A binder at this site had to cover exposed leucine and phenylalanine side chains on neighbouring helices while accommodating the charged residues around them and the polar loop between them. The target was a rubrerythrin diiron-binding domain-containing protein from Anaeromicrobium, and the binder was a nanobody.

Target sequence: MKNEDILKDLLGTKTENQRMYNEFMIKSRNPELRKLFLDLRDDEMRYISELQQKIEKLEAKPNILSHVFSTRLNN

Starting nanobody: DVQLVESGGGLVQAGGSLGLSCAASGTSSGFYVMGWYRQAPGKQREMVATSVTETITYYADSAKGRFTISRDNAKNTVYLQMNSLKPEDTAVYYCNYVLYEDGEPDIQYWGQGTQVTVSS

A model of the two together, with the target as the first chain:
């Protein structure tokens, strides 16, 4: 229960970091700093993708039949 | 009008250690990045280590595991602890301060450089 909230808070932080690194990449005239911020941004994007998958798994039951019934109830 | 004062360079035997420091004055409240670059004779200047924040750091492959960058925001000072030094680390080491402001390209400041010489 609290684990989902912690992951969503972390996802928010990583999303802000990705935006920040992208901005600093664009502003940086030094090619090595641009590469650094590009790499930091891409790392955050991978982290964001992994966090999103983890949150999806925690919000979905491991049982396929449970997922199917849940979808039917939301219709 | 950031001014950078570097110190700590010198002559050391291979396998030895040196600590570099760089103090920034005339700073503003904007977000900034500090780092260390080096230039060996006949080579292009290259990034060695960068402190994006007090906790987010980067190391070039040649420095990873041997060098440690740290930063004291209260003193606007960055440090580079260099351990297990090799002759190929011989270079002039430059402190770099990069300021980011809204709606502007970065503003870059460089130190005068400090010589590090590693004898075999």
């Amino acid at each position: 229960m609290k684990n989902e909230d912690i992951l969503k808070d972390l996802l928010g932080t990583k999303t802000e970091n990705q935006r920040m690194y992208n901005e600093f990449m664009i502003k940086s005239r030094n090619p090595e700093l641009r590469k650094l911020f590009l790499d930091l941004r891409d790392d955050e994007m991978r982290y964001i993708s992994e966090l999103q998958q983890k949150i999806e798994k925690l919000e979905a039951k491991p049982n396929i039949l449970s997922h199917v019934f849940s979808t039917r109830l939301n219709n | 009008d950031v001014q950078l004062v570097e110190s700590g360079g010198g002559l050391v035997q291979a396998g030895g250690s040196l600590g570099l420091s760089c103090a920034a004055s005339g700073t503003s409240s904007g977000f900034y990045v500090m780092g260390w670059y080096r230039q060996a004779p006949g080579k292009q200047r290259e990034m060695v280590a960068t402190s994006v924040t007090e906790t987010i750091t980067y190391y070039a492959d040649s420095a990873k595991g041997r060098f440690t960058i740290s930063r004291d925001n209260a003193k606007n000072t960055v440090y580079l602890q260099m351990n297990s030094l090799k002759p190929e680390d011989t270079a002039v080491y430059y402190c770099n301060y990069v300021l980011y402001e809204d709606g502007e390209p970065d503003i870059q400041y460089w130190g005068q450089g400090t010589q590090v010489t590693v004898s075999s």

All structures and outcomes described here were computed predictions, not measurements. Residues are numbered sequentially along each chain, without an antibody numbering scheme.

In the starting model, the nanobody's framework residues Tyr37 and Met47 met the target around Asn30, Glu32 and Leu33. CDR1 touched target Phe24, CDR2 lay against Leu36 and Phe37, and CDR3 ran along the stretch from Lys27 to Arg29.

Round 1 put glycine in place of Thr57 in CDR2 and glutamate in place of Gln108 in CDR3, for a predicted gain. Position 57 made no steady target contact with either residue. Gln108 had only grazed target Arg29 and Asn30, whereas the glutamate rested against Asn30 and hydrogen-bonded to it. A carboxylate is a good partner for an amide, but neither substitution was tested alone. Both were carried into the parent sequence, the best design so far and the basis for each new variant.

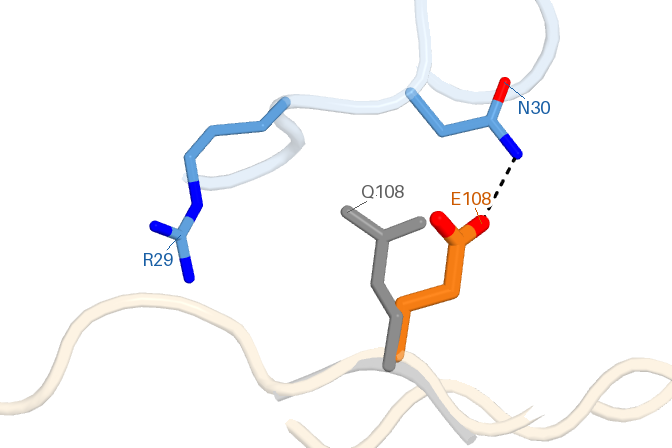
Glutamate in place of Gln108 beside target Arg29 and Asn30, with the old side chain gray, the new one orange and target residues blue. Each close-up shows one of several predicted models, with close polar atoms joined by dashes; the discussion ignores those that don't recur across predictions.

With asparagine in place of Asp106 in CDR3, round 2 ranked lower than the parent sequence. The aspartate had formed a salt bridge and hydrogen bonds with target Arg29 and lain against Lys27 and Ser28. Asparagine engaged only Lys27, and binder Glu108 also lost its hold on target Asn30. Because the two side chains are nearly the same shape, the missing negative charge was the likely cause.

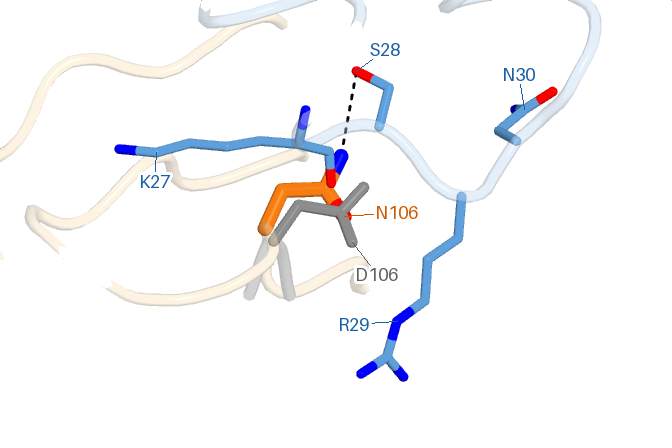
Asparagine in place of Asp106, with target Lys27, Ser28, Arg29 and Asn30.

Round 3 combined phenylalanine in place of Val98 with isoleucine in place of Glu108, both in CDR3, and predicted binding was greatly reduced. Val98 had sat against target Leu33, and Glu108 had hydrogen-bonded to Asn30. The variant could not be placed reliably on the target, so crowding by the ring and the loss of a polar partner remained only possible explanations.

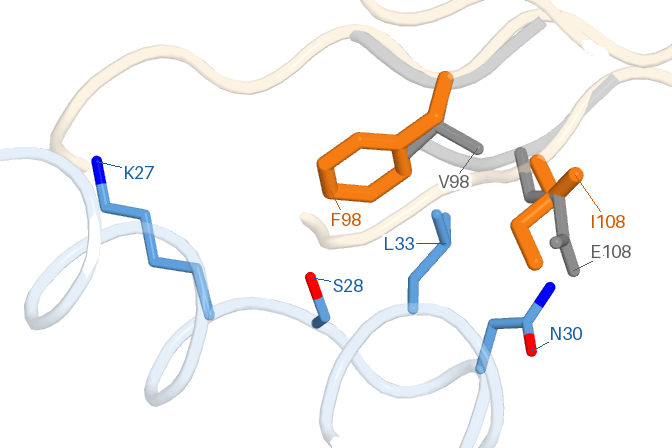
Phenylalanine in place of Val98 and isoleucine in place of Glu108, laid onto the parent's pose near target Asn30 and Leu33.

Tyrosine in place of Pro105 in CDR3 was predicted to be beneficial in round 4. Proline had scarcely reached target Arg29, while tyrosine lay against it, plausibly because an aromatic ring offers a broad surface to arginine's long side chain. Elsewhere, the backbone of binder Gly103 gained a hydrogen bond to target Lys27, and binder Asp102 no longer sat near the like charge of target Glu23. In CDR2, Val52 and Tyr58 picked up contacts with target Leu36 and Asp39, respectively. Tyr105 joined the parent sequence.

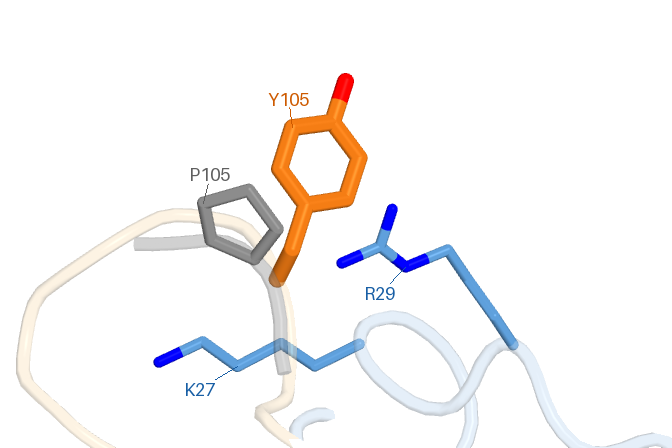
Tyrosine in place of Pro105, with target Lys27 and Arg29.

Round 5 tried isoleucine in place of Val52 in CDR2 and gave a predicted loss. Valine had touched both Leu36 and Leu40 of the target, but isoleucine kept only Leu36, and binder Tyr58 lost its packing and hydrogen bond with target Asp39. The extra carbon may have disturbed how CDR2 sat on the helix.

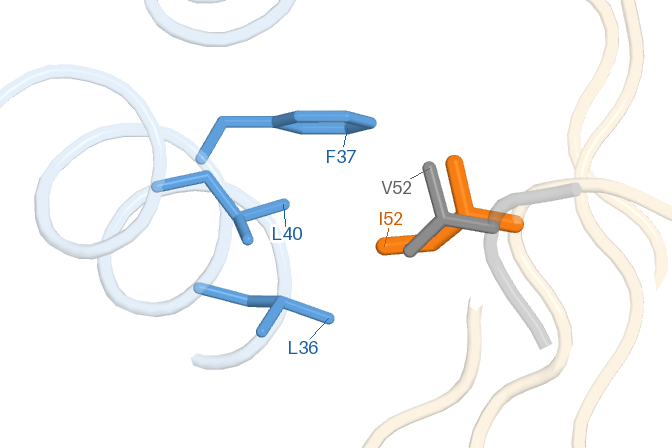
Isoleucine in place of Val52, near target Leu36, Phe37 and Leu40.

In round 6, tyrosine in place of Val52 in CDR2 and methionine in place of Asp106 in CDR3 together ranked far lower. No dependable model of the complex emerged. The pair put a bulky ring where valine had fitted against target Leu36 and Leu40, and removed the charge that had paired with Arg29. Either change could have contributed.

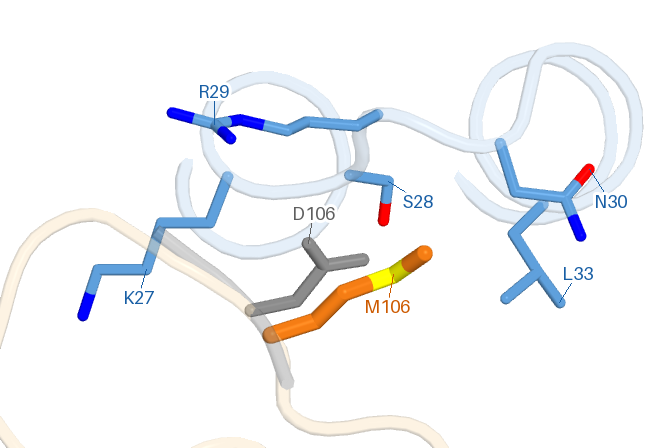
Methionine in place of Asp106, with target Lys27 through Asn30 and Leu33.

Round 7 introduced arginine in place of Tyr58 in CDR2 and aspartate in place of Tyr100 in CDR3, with a large predicted loss. In the parent sequence, Tyr58 lay on target Leu36 and hydrogen-bonded to Asp39, while Tyr100 nestled among target Phe24, Lys27 and Phe37 and hydrogen-bonded to Ser28. The variant's position was too uncertain to assign contacts, although charged groups would be expected to cover those hydrophobic surfaces poorly.

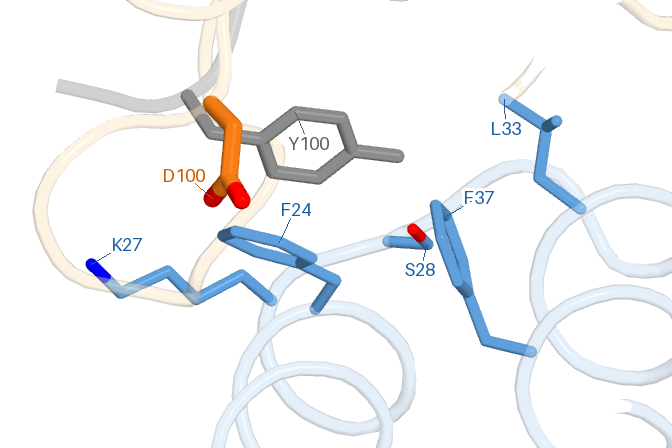
Aspartate in place of Tyr100, laid onto the parent's pose among target Phe24, Lys27, Ser28 and Phe37.

Lysine in place of Asn96, at the base of CDR3, was predicted to be strongly deleterious in round 8. Asparagine had only brushed target Leu33, and lysine made similarly marginal contact with Asn30 and Leu33. Binder Tyr105 gained contact with target Lys27, but the framework lost ground: Tyr37 no longer hydrogen-bonded to target Asn30, and Met47 gave up its backbone hydrogen bond to Glu32 and its packing against Leu33. A long, charged side chain here probably kept the framework from seating closely.

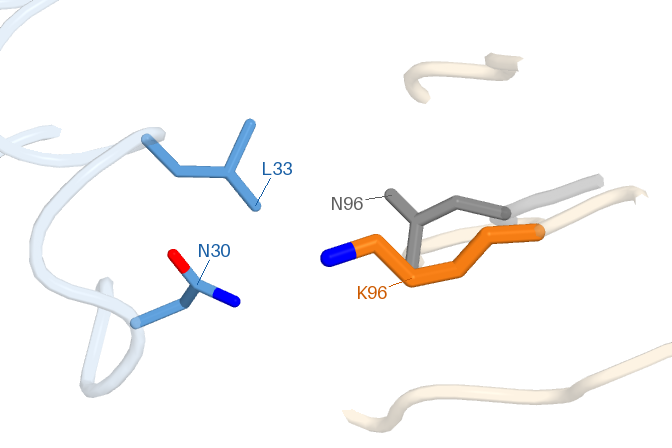
Lysine in place of Asn96, beside target Asn30 and Leu33.

Round 9 paired leucine in place of Val33 in CDR1 with proline in place of Tyr105 in CDR3, and predicted binding was reduced. The leucine made fuller contact with target Leu33 and Phe37 than valine had, while proline only skimmed Lys27 and Arg29. Binder Gly103 and Glu108 lost their hydrogen bonds, and binder Asp102 again approached target Glu23. This partly reversed round 4, which suggested that proline contributed to the loss, but the leucine's own effect stayed unknown.

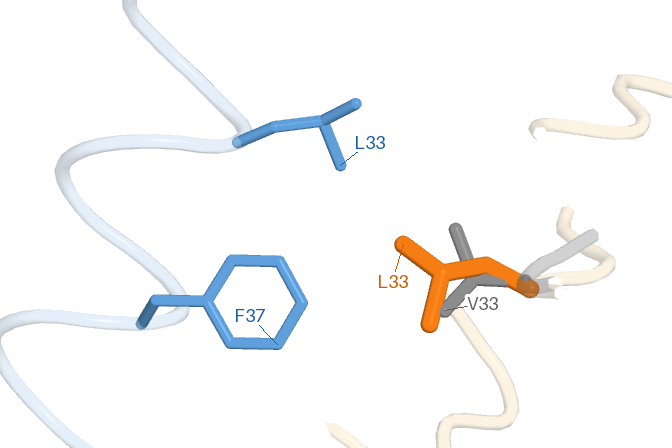
Leucine in place of the binder's Val33, with the target's Leu33 and Phe37.

Methionine in place of Gly103 in CDR3 ranked lower in round 10. The backbone hydrogen bond to target Lys27 was present with either residue, so the contacts did not explain the result. Glycine's conformational freedom may have suited this part of the loop.

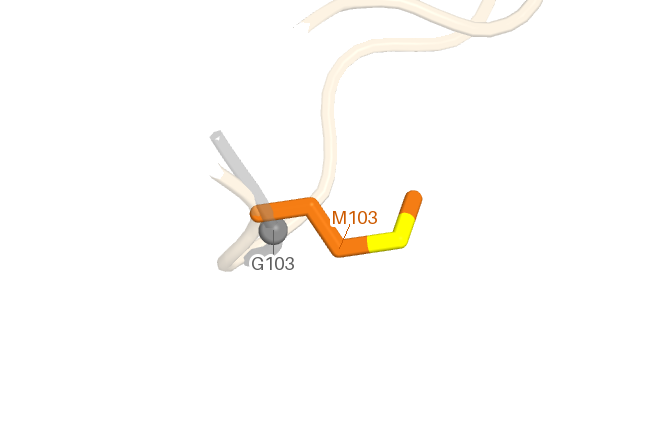
Methionine in place of Gly103, with no target residue close enough to be drawn.

Round 11 placed a single substitution in CDR2, leucine in place of Tyr58, which was predicted to be deleterious. Leucine still touched target Leu36 but lacked tyrosine's packing and hydrogen bond with Asp39. Binder Met47 also came away from target Leu33 and Leu36. Hydrophobicity alone seemed insufficient where tyrosine could span both a leucine and a carboxylate.

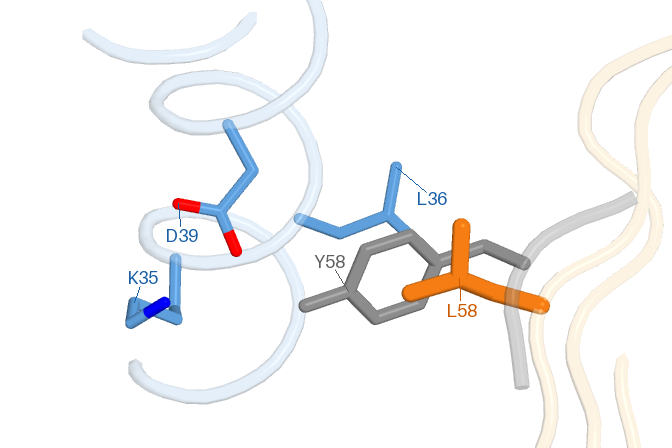
Leucine in place of Tyr58, near target Lys35, Leu36 and Asp39.

In round 12, leucine in place of Tyr58 came with glutamate in place of Tyr100 in CDR3, and the predicted loss was large. The nanobody could not be positioned with confidence. Since the leucine alone had cost less, the glutamate probably added to the loss, perhaps by putting a negative charge where a ring had covered target Phe24 and Phe37.

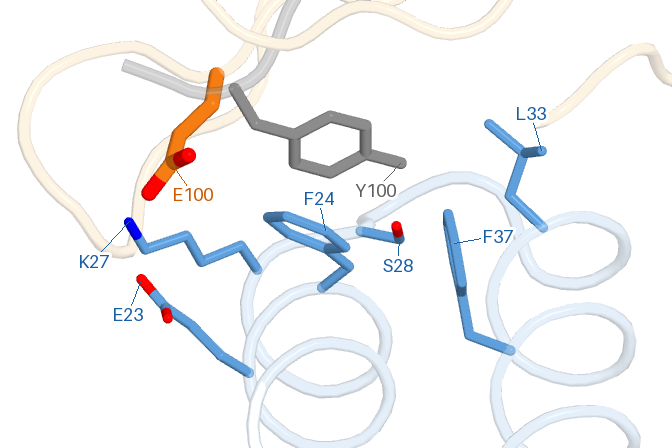
Glutamate in place of Tyr100, laid onto the parent's pose near target Glu23, Phe24, Lys27 and Phe37.

Arginine in place of Tyr100 and phenylalanine in place of Tyr105, both in CDR3, sharply reduced predicted binding in round 13. Arginine kept contact with target Phe24 and formed a salt bridge with Glu23, but it lost Phe37 and the Ser28 hydrogen bond and brought a positive charge close to Lys27. Phe105 still lay against target Arg29 and also reached Lys27. CDR1 gained contacts with target Met20 and Phe24, while binder Val52 traded Leu36 and Leu40 for Phe37 and binder Tyr58 lost its hydrogen bond to Asp39. Arginine looked the likelier cause of this rearrangement, though it was not tested separately.

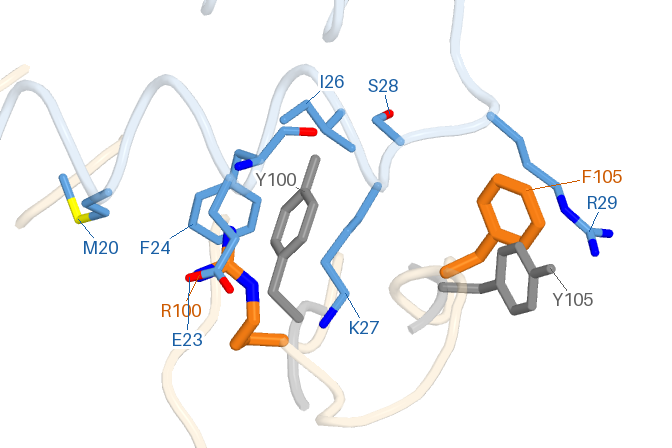
Arginine in place of Tyr100 and phenylalanine in place of Tyr105, with target residues including Glu23, Phe24, Lys27 and Arg29.

Round 14 put phenylalanine in place of Tyr58 in CDR2 and glycine in place of Val98 in CDR3, and the variant ranked far lower. It gave no trustworthy arrangement to inspect. One substitution removed the hydroxyl suited to target Asp39, and the other removed the side chain that had covered target Leu33. Their shares of the loss could not be separated.

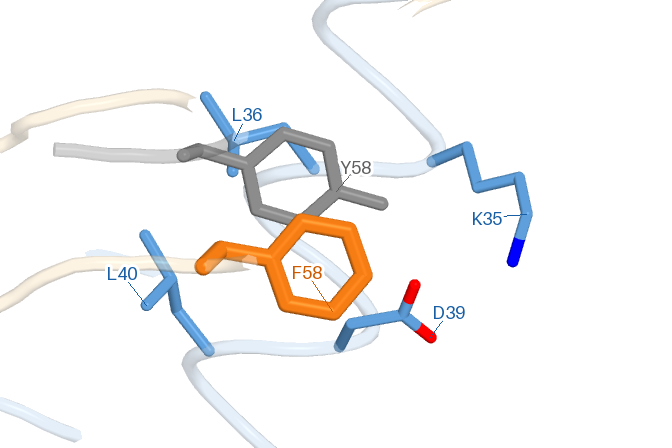
Phenylalanine in place of Tyr58, with target Lys35, Leu36, Asp39 and Leu40.

Within CDR3, phenylalanine in place of Tyr100 and tyrosine in place of Gly103 produced a predicted loss in round 15. Phe100 preserved the packing against target Phe24, Lys27 and Phe37, but not the hydrogen bond to Ser28. Tyr103 hardly touched target Lys27 and lacked the backbone hydrogen bond that glycine had made. Binder Asp106 also lost its bond to the backbone of target Arg29, although binder Val33 gained contact with target Leu33. The retained ring may explain why this loss was milder than in the rounds that put a charge at position 100.

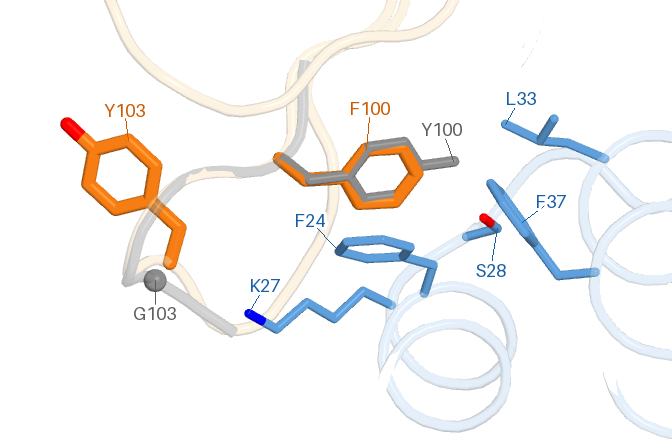
Phenylalanine in place of Tyr100 and tyrosine in place of Gly103, near target Phe24, Lys27, Ser28 and Phe37.

Round 16, with asparagine in place of Tyr58 in CDR2 and threonine in place of Tyr100 in CDR3, was predicted to be severely deleterious. The modelled complex was too uncertain to interpret. Both replacements could form hydrogen bonds, but they presumably lacked the reach and surface with which the tyrosines had covered target Leu36, Phe24 and Phe37.

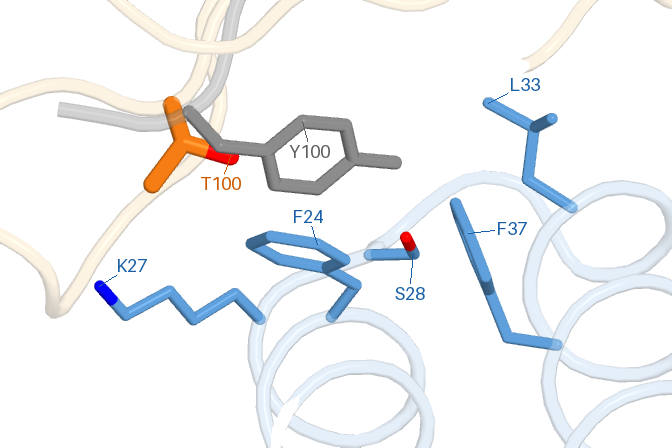
Threonine in place of Tyr100, laid onto the parent's pose beside target Phe24, Lys27, Ser28 and Phe37.

Leucine in place of Asp106 in CDR3 brought a large predicted loss in round 17. Leucine kept the contacts with target Lys27 and Ser28 and reached Phe24, but the salt bridge and hydrogen bonds with Arg29 disappeared. Binder Tyr100 and Glu108 gained contacts with target Glu23 and Asn30, respectively, while in CDR2 Val52 left target Leu36 and Tyr58 left Asp39. As in round 2, the carboxylate appeared to matter, and added hydrophobic contact did not compensate for it.

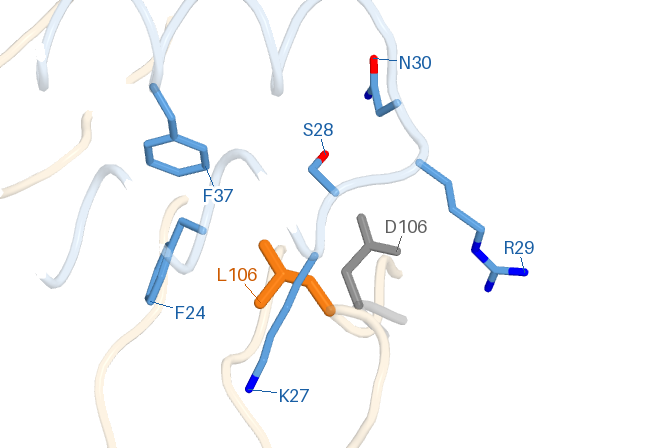
Leucine in place of Asp106, with target Phe24, Lys27 through Asn30, and Phe37.

The best design overall was the parent sequence established in round 4, with glycine in place of Thr57, tyrosine in place of Pro105 and glutamate in place of Gln108. It ranked far higher than the starting nanobody, and its interface was predicted with moderate confidence.

Final nanobody: DVQLVESGGGLVQAGGSLGLSCAASGTSSGFYVMGWYRQAPGKQREMVATSVTETIGYYADSAKGRFTISRDNAKNTVYLQMNSLKPEDTAVYYCNYVLYEDGEYDIEYWGQGTQVTVSS

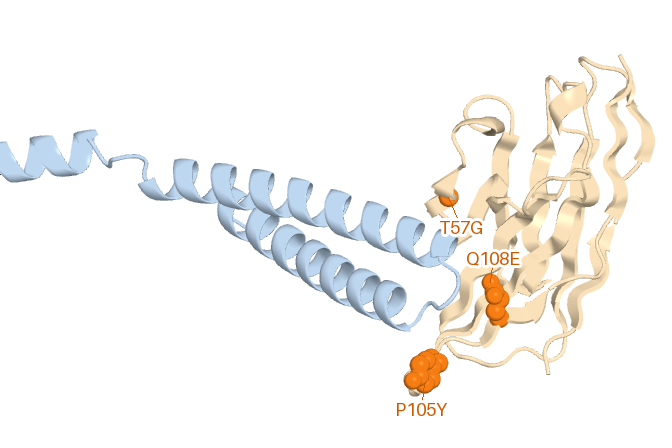
The whole final complex, with the target pale blue, the binder pale orange and the side chains that differ from the start shown as orange spheres.

At the target's polar loop, the predictions favored aspartate at binder position 106 to pair with Arg29 and tyrosine at 105 to lie against the same arginine, each supported by single substitutions. Glutamate at 108, facing target Asn30, was favored in combination with glycine at 57. On the helices, the preferred side chains were a compact valine at 52 against target Leu36 and Leu40, and a tyrosine at 58 that joined packing on Leu36 to a hydrogen bond with Asp39. Tyrosine at 100 appeared to serve a similar double purpose with target Phe24, Phe37 and Ser28, and valine at 98 covered Leu33, although these two binder positions were changed only alongside others.

The predictions disfavored removing the charge at 106, enlarging Val52 or Gly103, and replacing the tyrosines at 58 and 100 with charged or short polar residues. They also weighed heavily against lysine at 96, which cost framework Tyr37 and Met47 contacts with the target. Overall, they favored a binder with closely fitted hydrophobic and aromatic side chains over the helices, hydroxyl groups at the edges of that patch, and a carboxylate at the target's Arg29.